Client: The target is a TIR domain-containing protein from the 50 kb inversion clade, with this sequence: MASSSSQTATTVDLKTYDVFISFRGDDTRSGFTSHLHAALKRSYLETYIDYRIEKGSQVWTVLVKAIKDSTLFLVVFSENYASSTWCLNELIEMMECHENGQVVVPVFYQIDPSHVRKQTGSYGTALAKHKKQGGKNDDHKIQNWKNALTKAANLSGFSSTTYRFNISN

The starting nanobody is: EVQLVESGGGLVQTGGSLRLSCTASGSISRLGIMGWYRQVPGTQYELVAGINSGGGTVYEDSVKGRFTISRDNAKNTLYLQMNSLKPEDTGMYYCAGVDYETEKDSWGQGTQVTVSS

The predicted pose of the binder on its target:
Amino acid sequence: MASSSSQTATTVDLKTYDVFISFRGDDTRSGFTSHLHAALKRSYLETYIDYRIEKGSQVWTVLVKAIKDSTLFLVVFSENYASSTWCLNELIEMMECHENGQVVVPVFYQIDPSHVRKQTGSYGTALAKHKKQGGKNDDHKIQNWKNALTKAANLSGFSSTTYRFNISN
Amino acid sequence: EVQLVESGGGLVQTGGSLRLSCTASGSISRLGIMGWYRQVPGTQYELVAGINSGGGTVYEDSVKGRFTISRDNAKNTLYLQMNSLKPEDTGMYYCAGVDYETEKDSWGQGTQVTVSS
Repeated sequence: MASSSSQTATTVDLKTYDVFISFRGDDTRSGFTSHLHAALKRSYLETYIDYRIEKGSQVWTVLVKAIKDSTLFLVVFSENYASSTWCLNELIEMMECHENGQVVVPVFYQIDPSHVRKQTGSYGTALAKHKKQGGKNDDHKIQNWKNALTKAANLSGFSSTTYRFNISN
Repeated sequence: EVQLVESGGGLVQTGGSLRLSCTASGSISRLGIMGWYRQVPGTQYELVAGINSGGGTVYEDSVKGRFTISRDNAKNTLYLQMNSLKPEDTGMYYCAGVDYETEKDSWGQGTQVTVSS
């Protein structure tokens, strides 16, 4: 139970990072993500930039710990985000944390949010490829990825192709 | 294929310090995310600390504030500075990383850390 003089401080800050950025490096590394990271650092936000590991790596536990130690997730949805099963698995972890009160903010970088929400365009193509390559036992995994994409795309976020005055919906 | 070799383990009293080193046979910059893991015999590997290529770090809760992970790309070496050691920190410590070119994990053979009362 919190005391009268410091009742809000004892339960608040257990996170190492203010922001975790999930992104597809091939789509964004030359400009957008590095500028975003620099802006967050100038605002004194401790930021973890996600570096990719192939699926099946035991070093994956480093990324899971980073996600759990972050307060807010910036998910940069770009054309080839869903082509990486790694990015999709990160999204699953972030959405689980979202169910527990952590915040997910989608950023739609040079992509129509409806492609993410409905898994069309490059997102539909990528998921079909993963299903073909994964065999029958992966149908549950494919559906979990689709659900996470839809949920994340329905959250309030930002789009690189629109003015920032109204990006809800 | 990058090979990793740990050193710096040993016997130390409670409250003492050790610095573990992990040297790579090739360029350590080929490794993206790296980490230190530990194992007590009969248990699974436990993540102790991790670091990404941009310097972002994570720590297992029981070592936060006592352990510091760092990497020096010029020396091809990953470090774990361990301060205020406790008997619970006893175990075999392994260095691991993911090689971007082969997409496989590289693991060292381990170095023993024993913390006496």

Consultant: All structures and binding changes here are computer predictions, not laboratory measurements.

Client: Numbering sequentially along each chain, what does N52→R do in the binder's CDR2?

Consultant: That mutant comes out far behind in the prediction. In the parent sequence, N52 hydrogen bonds to the backbone of target I49. With arginine, no reliable binding arrangement emerges. The much longer side chain probably cannot stand in for a short amide so close to the target's main chain.

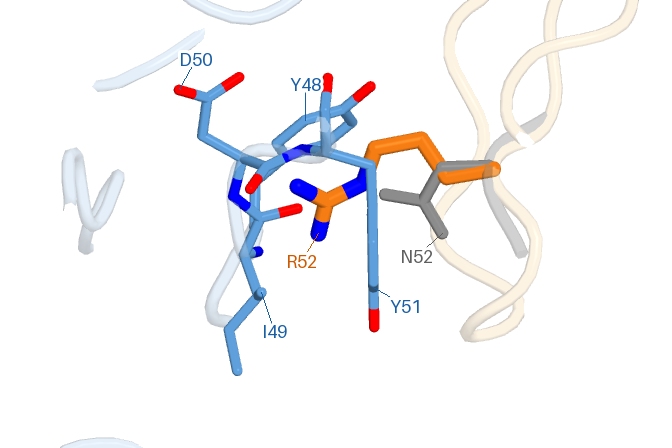
Binder N52→R is overlaid on the parent pose near target Y48, I49, D50 and Y51, with the old side chain gray, the new one orange and target residues blue. These views use one predicted model apiece and draw its polar contacts as dashes; a bond that most other predictions lack is treated as absent in the text.

Client: What about G50→L, also in CDR2?

Consultant: The prediction puts it well behind the parent sequence. Binder G50 only grazes target V62, and the leucine mutant cannot be placed with confidence. Glycine has no side chain, so the likely problem is a lack of room for leucine.

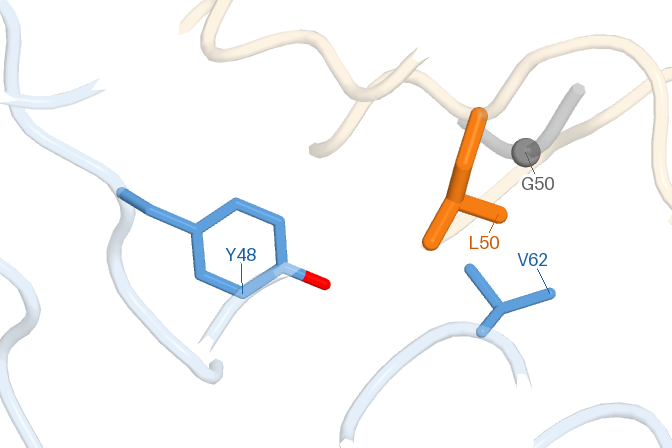
Binder G50→L is shown with target Y48 and V62.

Client: How does the charge reversal E103→K fare in CDR3?

Consultant: It comes out behind. Binder E103 lies near target E54, another negative charge, so lysine might be expected to turn repulsion into attraction. Instead the modelled complex becomes uncertain, which that contact does not explain.

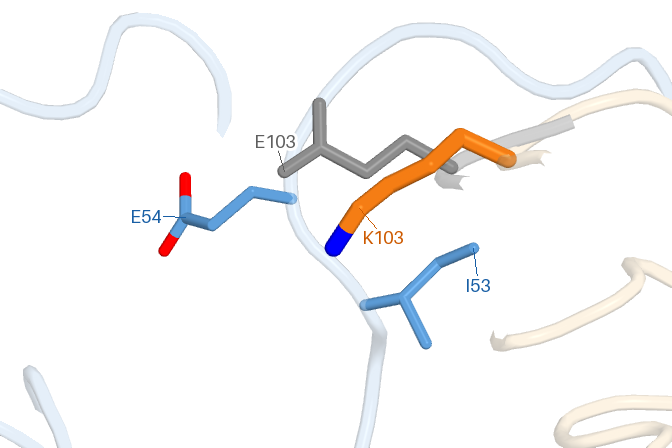
Binder E103→K appears beside target I53 and E54.

Client: And V58→T in the binder's CDR2?

Consultant: This one also falls behind in the prediction. The valine rests against V62, K65 and A66 on a target helix, while the mutant has no dependable placement. Threonine has nearly the same shape but trades a methyl for a hydroxyl, which suggests that this patch prefers a nonpolar partner.

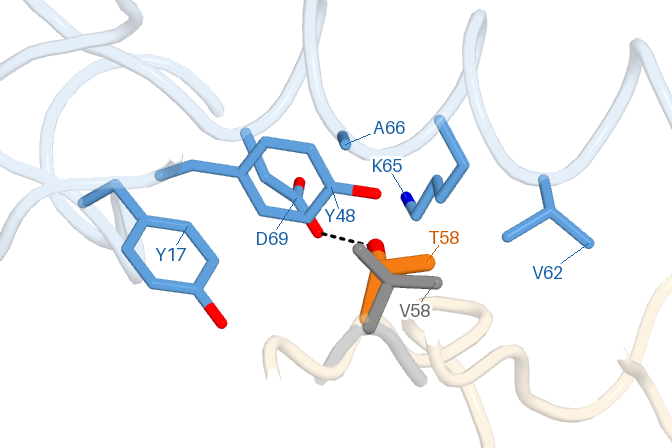
Binder V58→T is drawn with target residues including V62, K65, A66 and D69.

Client: What happens with N52→D in CDR2?

Consultant: It trails the parent sequence, with no trustworthy pose. Aspartate is about the size of asparagine, but it is negative and cannot donate a hydrogen bond. If binder N52 acts as a donor to the backbone of target I49, aspartate would lose that bond.

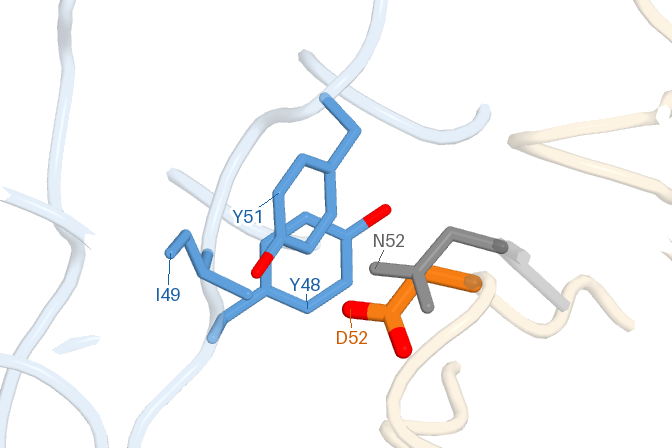
Binder N52→D is shown near target Y48, I49 and Y51.

Client: How about G56→L in the same binder loop?

Consultant: That mutant comes out ahead in the prediction and becomes the parent sequence. The glycine only brushes target Y17 and Y48, whereas leucine packs against both and against I49. Binder N52 also gains packing against target D50. Leucine plausibly helps by covering a hydrophobic patch on the target's loops that glycine leaves open.

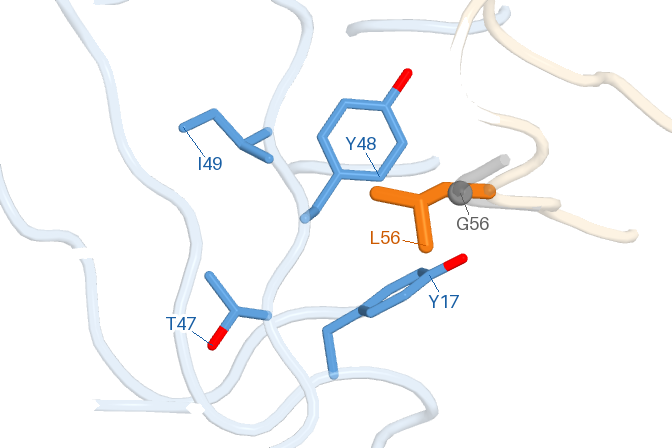
Binder G56→L appears with target Y17, T47, Y48 and I49.

Client: From that new parent sequence, what does L56→F do?

Consultant: It lands far behind. Leucine's packing against target Y17, Y48 and I49 gives way to a complex too uncertain to interpret. Phenylalanine is hydrophobic too, so shape seems to matter: a larger, rigid ring may not settle where the branched leucine does. L56 stays.

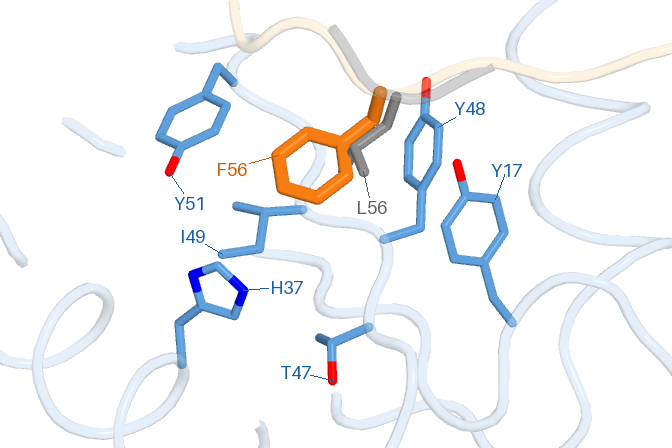
Binder L56→F is drawn among target residues including Y17, Y48, I49 and Y51.

Client: And the replacement N52→Q in CDR2?

Consultant: It is far behind in the prediction. Binder N52 now sits against target Y48 and D50 while bonding to the I49 backbone, and the glutamine mutant finds no convincing pose. Glutamine keeps the amide but adds a methylene, so the amide's reach appears to matter as well as its chemistry.

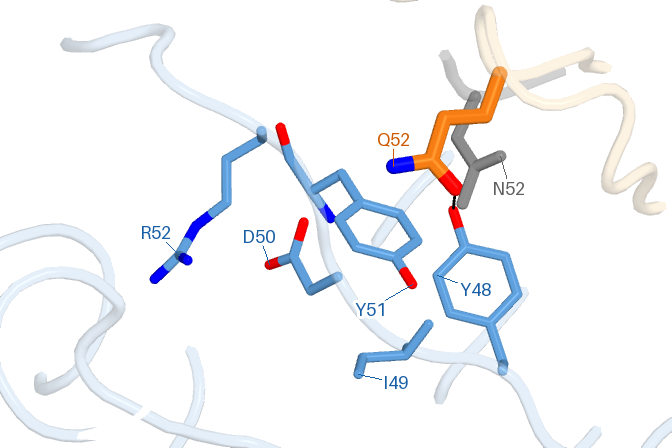
Binder N52→Q is shown along the target stretch from Y48 to R52.

Client: In CDR3, what comes of D105→W?

Consultant: The mutant drops a long way behind the parent sequence. Binder D105 nestles against target G56, Q58 and V59 and hydrogen bonds to the backbone of S57, Q58 and V59. This is the start of a helix, where exposed backbone NH groups typically welcome a carboxylate. Tryptophan leaves the docking unresolved, probably because it cannot accept those bonds and adds considerable bulk.

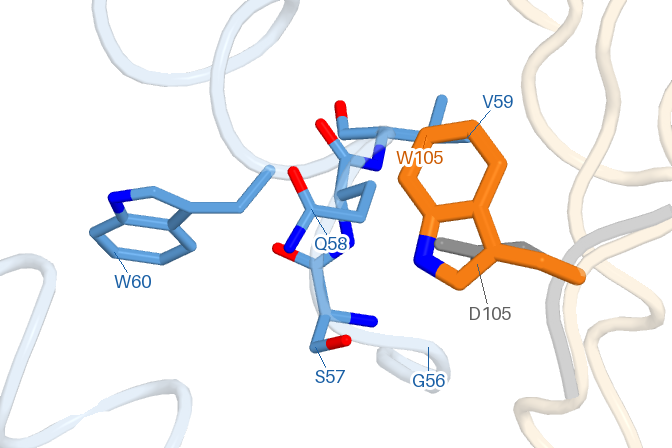
Binder D105→W is overlaid on the parent pose beside target G56 through W60.

Client: What about A96→L, at the base of CDR3?

Consultant: The prediction places it far behind. Binder A96 makes only glancing contact with target V59, and with leucine there is no reliable complex. The space around this alanine may be too tight for a larger side chain.

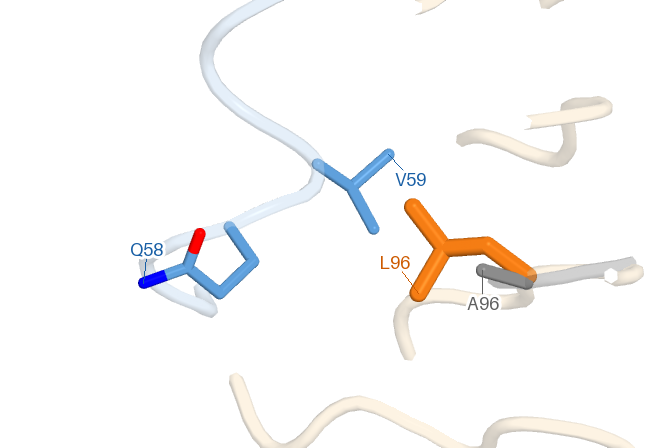
Binder A96→L is laid onto the parent pose near target Q58 and V59.

Client: How does N52→L do in CDR2?

Consultant: It comes out behind by a wide margin, without a credible binding pose. Leucine could in principle pack against target Y48 and D50 as asparagine does, but its side chain cannot hydrogen bond to the I49 backbone. That loss is a likely cause.

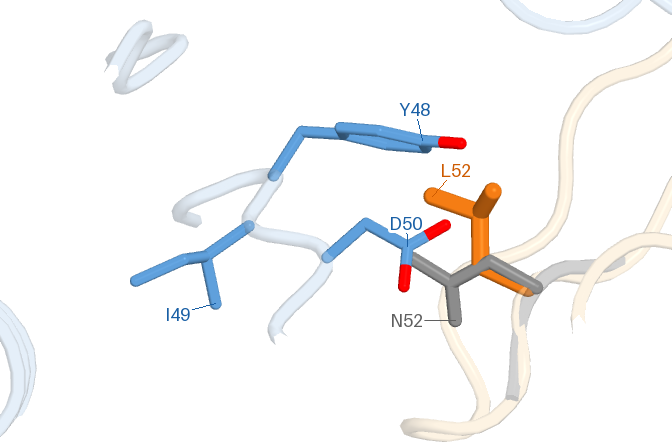
Binder N52→L is superimposed on the parent pose with target Y48, I49 and D50.

Client: And D105→N in CDR3?

Consultant: This mutant is also far behind in the prediction. Aspartate bonds to the backbone of target S57, Q58 and V59, while the similarly sized asparagine gives no settled arrangement. Bulk alone therefore cannot account for both replacements here. Each removes the carboxylate, which seems to be what the start of this helix favors.

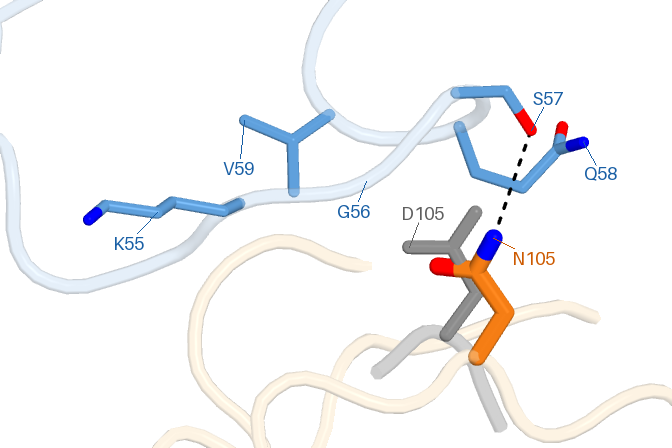
Binder D105→N appears with target K55 through V59.

Client: What does V98→G do in the same loop?

Consultant: It comes out far ahead in the prediction, and G98 joins L56 in the parent sequence. Valine packs against target V59, whereas glycine only skims E54, S57 and V59. Elsewhere, binder N52 gains a hydrogen bond to target Y48, and binder V58 loses its packing against target V62. These contacts do not fully explain so large a gain. Removing the side chain may relieve crowding or let CDR3 bend so that the binder seats differently.

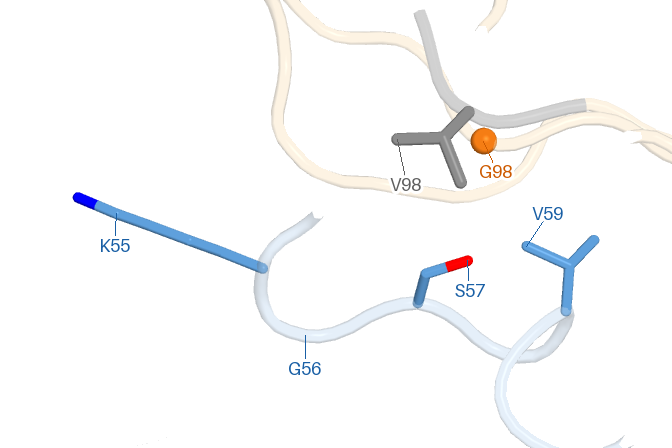
Binder V98→G is shown with target K55, G56, S57 and V59.

Client: In CDR1, how does G32→D fare?

Consultant: It falls far behind the new parent sequence. The backbone of binder G32 hydrogen bonds to target E54. Aspartate loses that bond and makes only faint contact with target R52 and I53, although binder V58 regains its packing against target V62. The added side chain may disturb the loop's shape, or its charge may be unwelcome near the acidic E54.

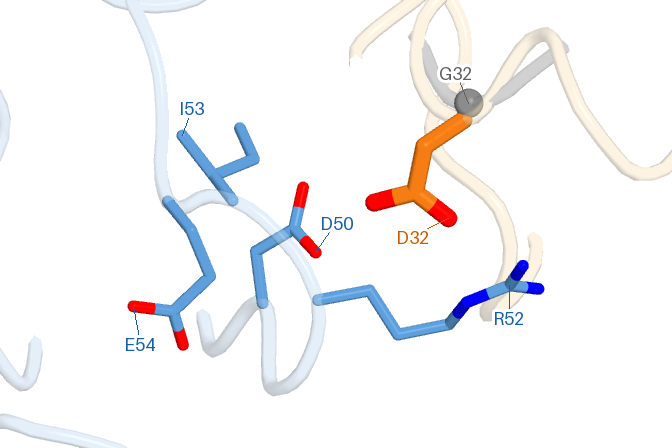
Binder G32→D is drawn beside target D50, R52, I53 and E54.

Client: What happens to N52→L with G98 in place?

Consultant: Again it comes out far behind in the prediction. Here binder N52 hydrogen bonds to target Y48 and the I49 backbone, and packs against Y48 and D50. The leucine mutant cannot be positioned reliably, consistent with a need for those polar contacts.

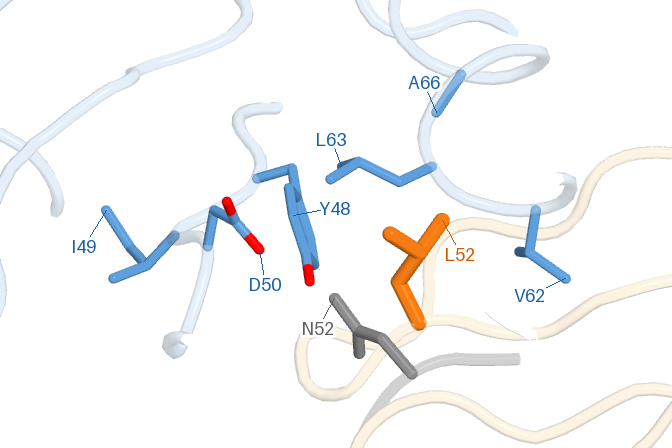
Binder N52→L appears with target residues including Y48, I49, D50 and V62.

Client: And G35→N, at the end of CDR1?

Consultant: That leaves the mutant well behind the parent sequence. Binder G35 lies just within reach of target V62, and asparagine yields no clear docking. It probably pushes a polar group into a cramped, largely nonpolar space, so the glycine stays.

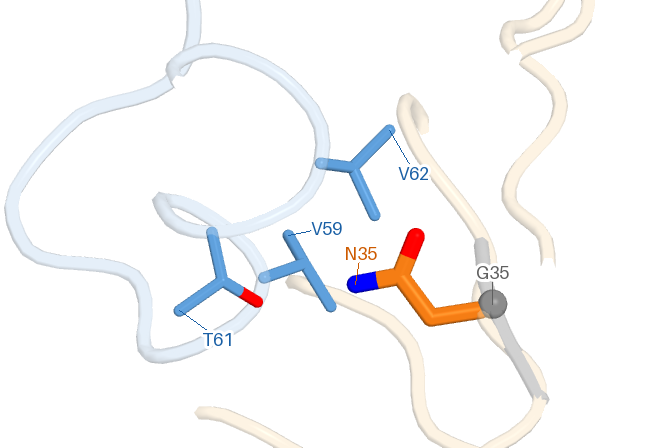
Binder G35→N is overlaid on the parent pose near target V59, T61 and V62.

Client: Which design is best overall?

Consultant: The one carrying G56→L and V98→G comes out far ahead of the starting nanobody, with a confidently predicted interface. Its sequence is: EVQLVESGGGLVQTGGSLRLSCTASGSISRLGIMGWYRQVPGTQYELVAGINSGGLTVYEDSVKGRFTISRDNAKNTLYLQMNSLKPEDTGMYYCAGGDYETEKDSWGQGTQVTVSS

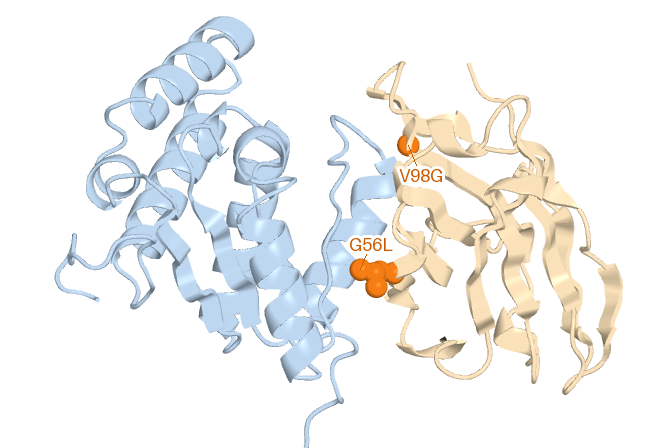
The whole final complex shows the target in pale blue and the binder in pale orange, with orange spheres marking the replacements G56→L and V98→G.

Client: What does this target want from a binder?

Consultant: The predictions favor a CDR2 that fits closely against the target loops around Y17 and Y48 to D50. Binder position 52 does best with asparagine's short, neutral amide, ahead of arginine, aspartate, glutamine and leucine. Position 56 favors leucine, a medium hydrophobic side chain, over glycine or phenylalanine. Along the target helix, the preferences are a nonpolar valine at binder position 58 and a carboxylate at 105 to meet the backbone where the helix begins.

Other modelled contacts support these, though no replacement tests them. Binder I33 and L47 lie against target V62, binder Y37 hydrogen bonds to target T61, and binder D61 forms a salt bridge with target K65. On the loop side, binder S53 bonds to target D50, the backbones of binder S29 and T57 bond to target R52 and Y17 respectively, and binder Y100 rests on target R52 and E54.

The predictions also favor small residues in the binder, with glycine at 32, 35, 50 and 98 and alanine at 96. They argue against adding bulk at those positions, reversing the charge of E103, or giving up the hydrogen bonding side chains of N52 and D105.